Interviewer: How does a nanobody grip a site where acidic and aromatic side chains on a helix lie beside an exposed strand? The target is an AsnC family transcriptional regulator from Rhodobacterales.

Target: MRCVFVQFRCHPGKTYEVADEIYDREVVSELYSTSGDYDLMAKIYIPEDEDVGHWLSGKLFDIPGISRTLTTMTFKAF

Starting nanobody: QVQLVESGGGLVQAGGSLRLSCAASGATDSILLTTWFRQAPGKEREFVAAVSGSGRRTTYLPSVKGRFTISRDNAKNTVYLQMSSLKPEDTAVYYCGGSTRFEPKDEDGYDYWGQGTQVTVSS

Structure prediction before any mutation:
């Protein structure tokens, strides 16, 4: 499994509904509310034989209410 | 910052009902989960019920399921715990906790706490 972090910026008033739907997709390990330019941060494990961008788009990015995403790849745990 | 204030506690006879309120103020959109805990004298703080920010997801301690209902009014930024069929073992101080994490594993995962409200159930 490959670990990635995805931040979500939501349309005004949509953060709770987006958070519920992200969790319903049963693909996140952890989900947090965050301050700054993004509203939510998810820790996600992706199968190593999957393309990350395709997998995320198929699992998460069609959720209504998301305005932006930022995916951060990880390489090495310290 | 978020502030949480509990109210609605009191003395009630066994079999009776109470509604607790947890009113939130401040940056309330940051709270993804609101949870009622309770603590009886000499016991550890115990999970009672949780509700997500949308109100759609709820979870209950098995011993209160069917008797207690947690709900949320987002227009008032308030979470309610409707308690029915109360028993003496429900006697405790009830606390609401707010978390910026969708599913914290224990009380350490809660970022905000109220001061508590006493519920006393007489036999």
């Amino acid at each position: 499994m490959r670990c990635v972090f995805v931040q979500f910026r939501c349309h005004p008033g949509k953060t709770y509904e987006v958070a519920d739907e992200i969790y319903d997709r049963e693909v996140v390990s952890e989900l947090y509310s965050t301050s700054g330019d993004y509203d939510l941060m998810a820790k996600i494990y992706i199968p190593e034989d999957e393309d990350v961008g395709h997998w995320l788009s198929g699992k998460l990015f069609d959720i209504p209410g998301i305005s932006r995403t930022l995916t951060t790849m990880t390489f090495k745990a310290f | 910052q978020v502030q949480l204030v509990e109210s609605g506690g009191g003395l009630v006879q066994a079999g009776g009902s109470l509604r607790l309120s947890c009113a939130a103020s401040g940056a309330t959109d940051s709270i993804l989960l609101t949870t009622w805990f309770r603590q009886a004298p000499g016991k550890e703080r115990e999970f009672v019920a949780a509700v997500s920010g949308s109100g759609r997801r709820t979870t209950y301690l098995p011993s209160v399921k069917g008797r207690f209902t947690i709900s949320r009014d987002n227009a008032k930024n308030t979470v309610y715990l409707q308690m029915s069929s109360l028993k003496p073992e429900d006697t405790a101080v009830y606390y609401c906790g707010g978390s910026t994490r969708f599913e914290p594993k224990d009380e350490d995962g809660y970022d905000y706490w109220g001061q508590g409200t006493q519920v006393t159930v007489s036999s």

Designer: It has to match charge, shape and backbone hydrogen bonding together. Every structure and outcome here is computed, not measured. Numbering is sequential along each chain, with no antibody scheme. Edits are always in the binder, and the template is the best design so far.

Interviewer: In CDR3, R101 rests against target Y32. Would R101A be expected to raise or lower binding?

Designer: Raise it, most likely, and it becomes the template. Alanine still meets Y32, so arginine's length and charge seem unnecessary.

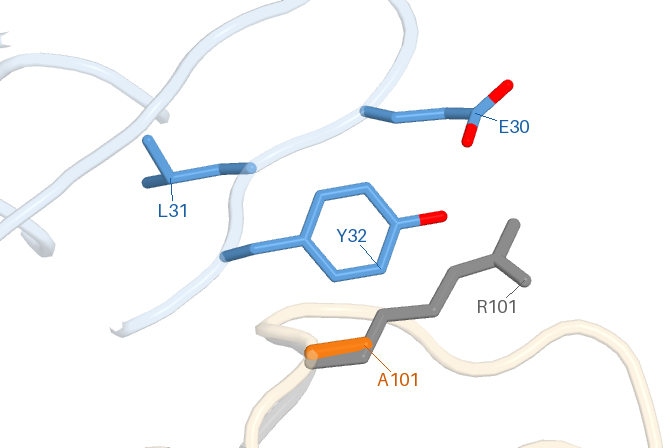
R101A near target E30, L31 and Y32, with the old side chain gray, the new one orange and the target blue. The close-ups each come from a single predicted structure, whose polar contacts are dashed; the discussion ignores those that don't recur across predictions.

Interviewer: D29 in CDR1 grazes target Y16 and S33, and S52 in CDR2 grazes target D20. Would D29H+S52R outcompete the template?

Designer: Plausibly yes, and both edits are kept. The new side chains make only glancing contact, while binder S30 and R72 settle against Y16. Added positive charge may suit this acidic site, but neither edit is isolated.

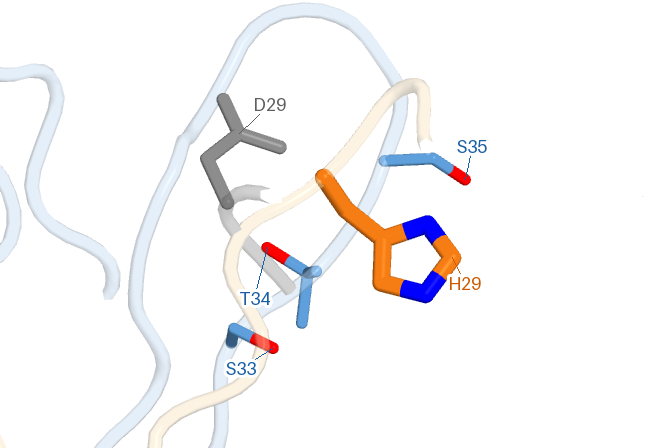
D29H near target S33, T34 and S35, with the old binder laid onto the new pose.

Interviewer: I31's backbone hydrogen-bonds to target Y16. F102 lies against target A19, Y23 and L31, and pairs backbones with that leucine. Is I31L+F102L harmful or helpful?

Designer: Harmful, the prediction suggests. The Y16 bond and A19 contact go, perhaps outweighing new salt bridges from binder R52 to target D20 and D24.

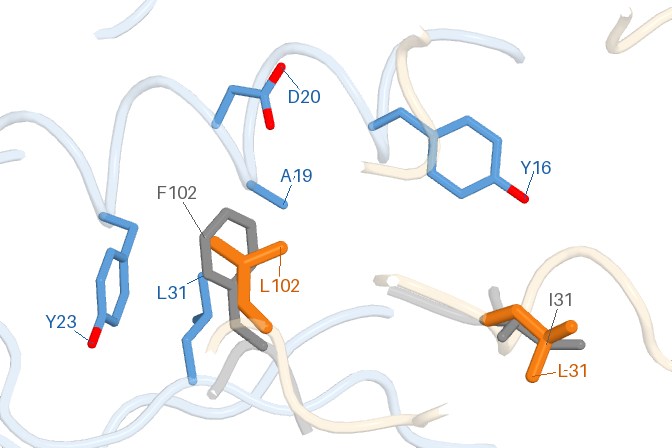
I31L+F102L with target Y16, A19, D20, Y23 and L31.

Interviewer: Binder L32 nestles among target Y16, L31, Y32, S33 and L40. In the model, does L32I+F102L tighten or loosen the complex?

Designer: It loosens it greatly, leaving no reliable pose. Reshaping two central hydrophobic side chains may spoil the fit.

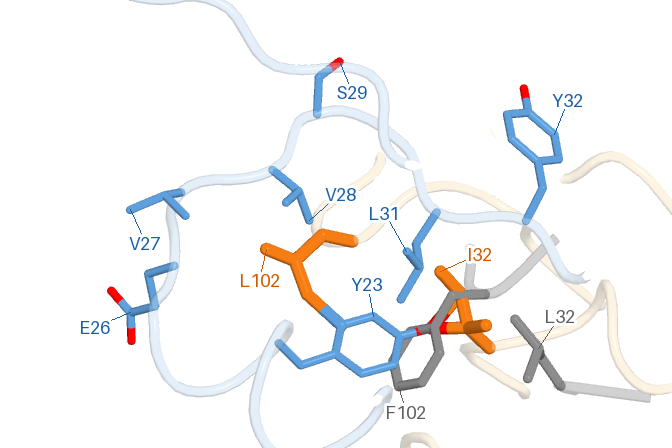
L32I+F102L with target Y23, L31 and Y32.

Interviewer: S30 touches target Y16, and its backbone bonds to target S33. Where does S30V+F102T land relative to the template?

Designer: Far below it in the prediction, with no dependable placement. Threonine may be too small and polar for phenylalanine's patch, though valine could also contribute.

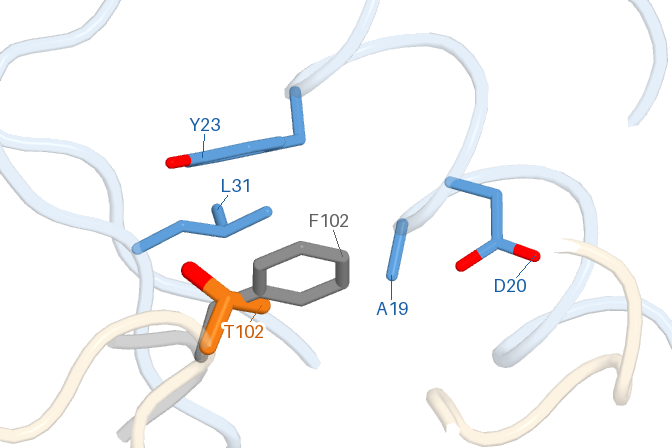
F102T with target A19, D20, Y23 and L31.

Interviewer: In CDR2, R56 forms salt bridges with target D20 and D24. What is expected of R56I+F102P?

Designer: Much lower binding, and no trustworthy pose. Isoleucine removes the charge, and proline lacks the backbone NH used in strand pairing. Either could matter.

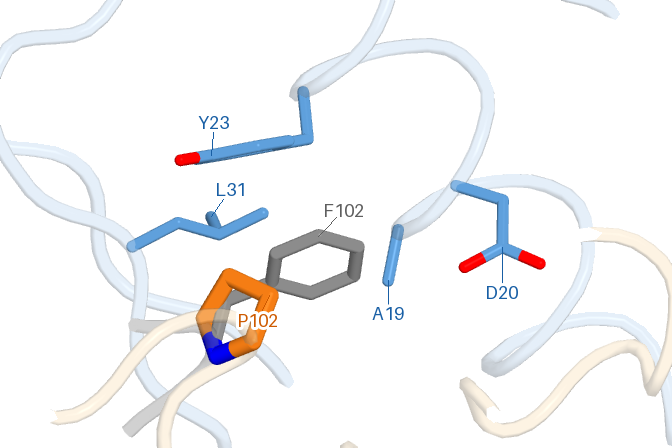
F102P with target A19, D20, Y23 and L31.

Interviewer: S54 touches target Y16 and hydrogen-bonds to target D20, while A101 meets target Y32. Would S54W+A101W beat the template?

Designer: It is predicted to lose badly, without a settled pose. Tryptophans probably crowd places where small residues sit close to the target.

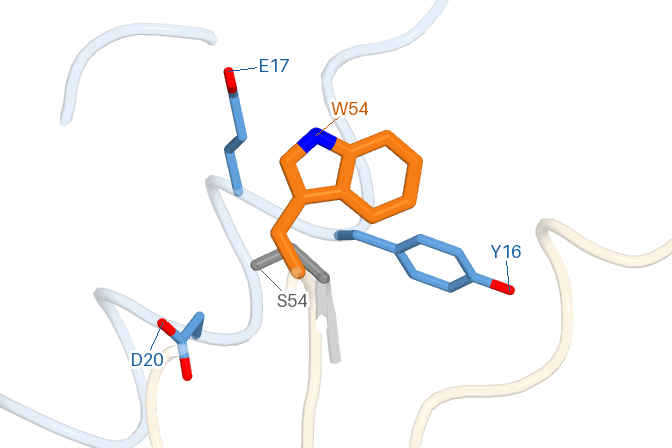
S54W with target Y16, E17 and D20.

Interviewer: R57 leans on target Y23 and pairs with target D24, and E103 hydrogen-bonds to Y23. Does R57G+E103Q help or harm?

Designer: It harms modelled binding. Glycine makes no lasting contact and glutamine only brushes Y23. Binder R52 picks up target D20 and D24, but that apparently cannot compensate.

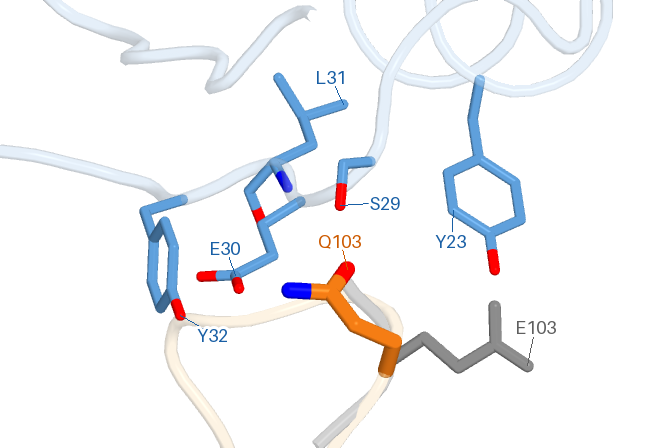
E103Q with target Y23, E30 and Y32.

Interviewer: T100 pairs backbones with target S33, and F102 covers target A19, Y23 and L31. Does T100R+F102I tighten or loosen the modelled complex?

Designer: It tightens it, giving the new template. Isoleucine covers the same patch, backbone pairing at both positions survives, and binder R52 bridges to target D20 and D24, though some CDR1 contacts with target Y16 go. A compact hydrophobic residue may seat the loops better, but the credit belongs to the pair.

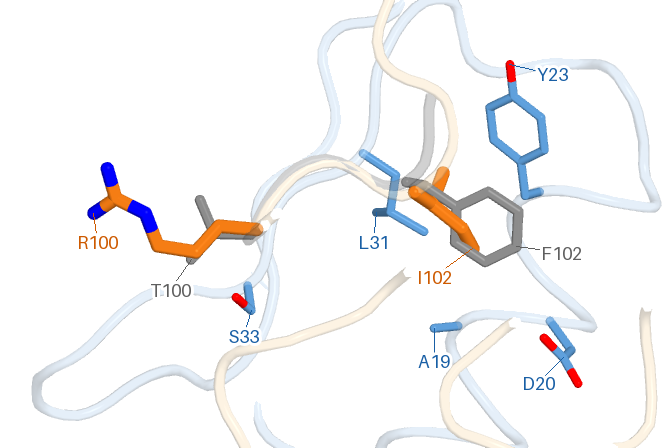
T100R+F102I with target A19, D20, Y23, L31 and S33.

Interviewer: G53 skims target Y16, while E103 lies against target Y23 and hydrogen-bonds to it. Where does G53R+E103D land?

Designer: Far below the template, with no credible pose predicted. Arginine may not fit in glycine's space, and aspartate may fall short of Y23.

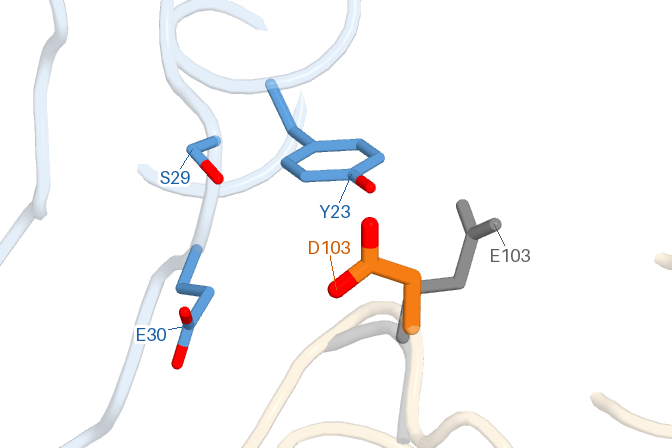
E103D near target Y23, S29 and E30, with the variant laid onto the earlier design's pose.

Interviewer: H29 now skims target Y16, and R52 pairs with target D20 and D24. Would H29L+R52I raise or lower predicted binding?

Designer: Lower it sharply. L29 stays peripheral, I52 rests on target Y23, and binder I102 loses target A19. The missing salt bridges are the likeliest cause.

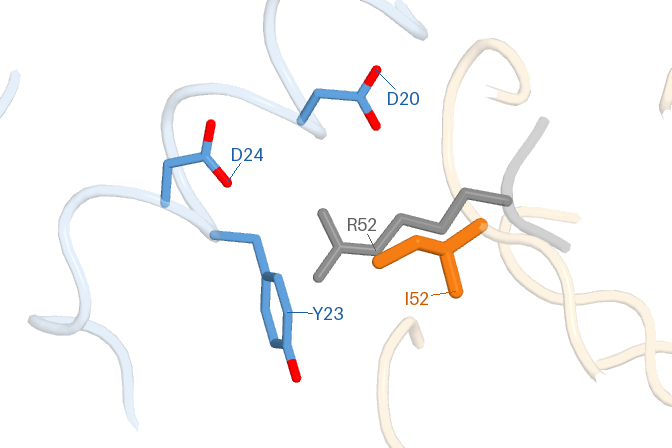
R52I with target D20, Y23 and D24.

Interviewer: R56 now pairs with target E17, and R57 with target D24. Would R56K+R57H outcompete the template?

Designer: Plausibly not; they look evenly matched, so the template stays. Lysine finds no steady partner and histidine only grazes D24. These salt bridges seem dispensable, perhaps because binder R52 already engages the helix.

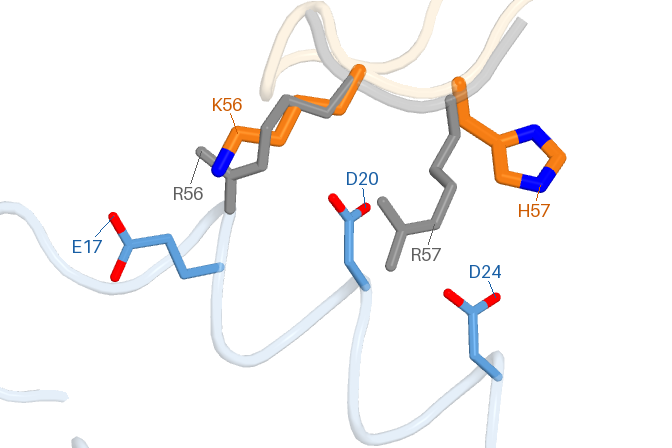
R56K+R57H with target E17, D20 and D24.

Interviewer: R52P+R56T replaces the arginines facing target D20, D24 and E17. Harmful or helpful?

Designer: Very harmful, by prediction. Proline has no stable contact, while threonine hydrogen-bonds to D20. A neutral bond probably cannot replace the charge pairing, and proline may also distort CDR2.

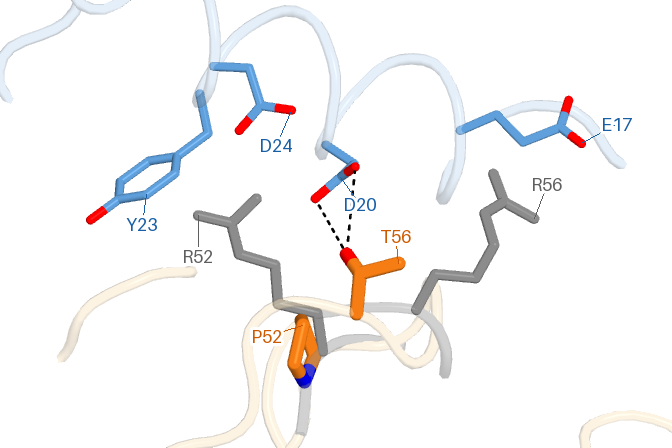
R52P+R56T with target E17, D20, Y23 and D24.

Interviewer: R100 meets target S33 through its backbone. Does R100S tighten or loosen the complex?

Designer: Neither; modelled binding is about unchanged, and R100 stays. Serine keeps the pairing, although binder S30 loses its bond to S33. The arginine side chain seems to add little.

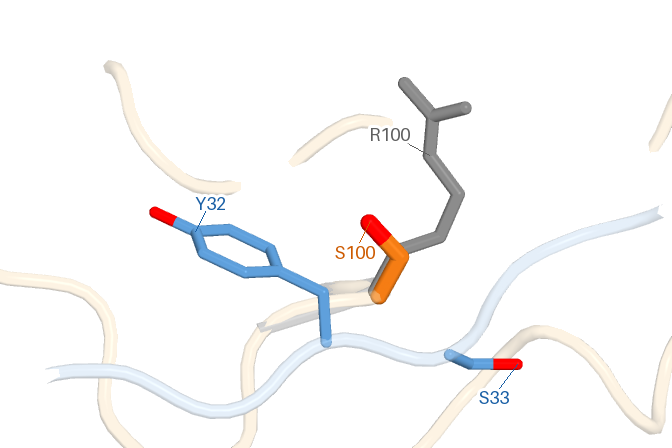
R100S with target Y32 and S33.

Interviewer: S30's backbone bonds to target S33, and I102 covers target A19, Y23 and L31. Where does S30L+I102L land?

Designer: Below the template in the prediction. Both leucines keep the old contacts, so those don't explain the drop.

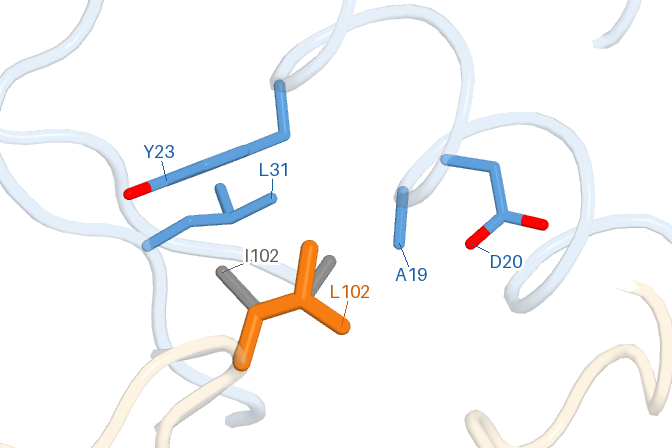
I102L with target A19, D20, Y23 and L31.

Interviewer: H29 and G53 each lightly touch target Y16. What should H29Y+G53D do to binding?

Designer: Lower it greatly, most likely, as no convincing pose emerges. Position 53 may have little room, and aspartate brings negative charge toward an acidic helix. Tyrosine's share is unknown.

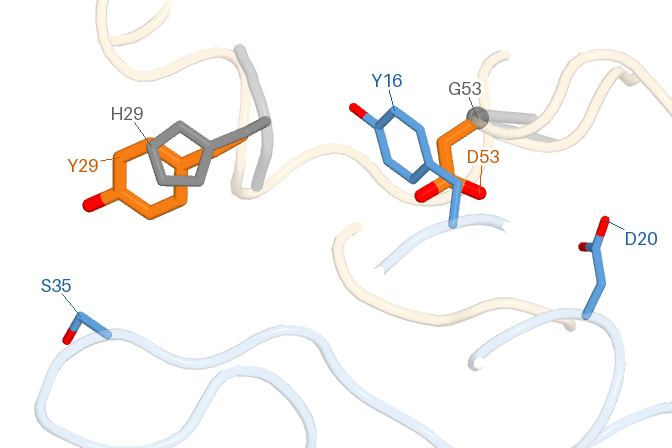
H29Y+G53D near target Y16, D20 and S35, with the variant laid onto the earlier design's pose.

Interviewer: L32 sits among target Y16, Y32, S33 and L40, and R100 pairs backbones with S33. Would L32I+R100Y outcompete the template?

Designer: No, it would plausibly lose by a wide margin. Tyrosine adds contact with S33, but isoleucine misses L40. Binder R52 loses its salt bridges and I102 loses target A19, suggesting a shift across the interface.

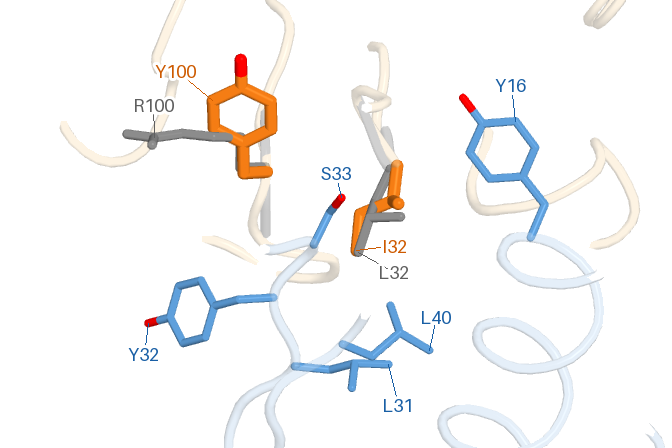
L32I+R100Y with target Y16, L31, Y32, S33 and L40.

Interviewer: Which design comes out best?

Designer: The one carrying D29H+S52R+T100R+R101A+F102I. It is predicted to bind far better than the start, with a confidently modelled interface.

Its sequence: QVQLVESGGGLVQAGGSLRLSCAASGATHSILLTTWFRQAPGKEREFVAAVRGSGRRTTYLPSVKGRFTISRDNAKNTVYLQMSSLKPEDTAVYYCGGSRAIEPKDEDGYDYWGQGTQVTVSS

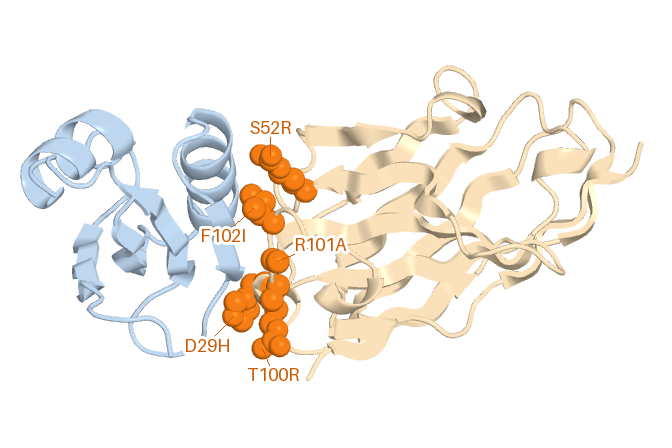
The whole final complex, with the target pale blue, the binder pale orange and side chains that differ from the start as orange spheres.

Interviewer: What does this target want from a binder?

Designer: The predictions favor backbone pairing from binder positions 100 and 102 to target S33 and L31, with a small alanine between them. They favor isoleucine, or else phenylalanine, at 102 against target A19, Y23 and L31, and leucine at 32 reaching target L40. On the helix, they favor binder R52 facing target D20 and D24, small residues at 53 and 54, and E103 bonding to target Y23. Position 100 accepts arginine or serine, and 56 and 57 tolerate lysine and histidine.

The predictions discourage losing the charge at 52, bulk at 53, 54 or 101, acid at 53, isoleucine at 32, and leucine, threonine or proline at 102. Those warnings all come from paired edits, so each is an inference.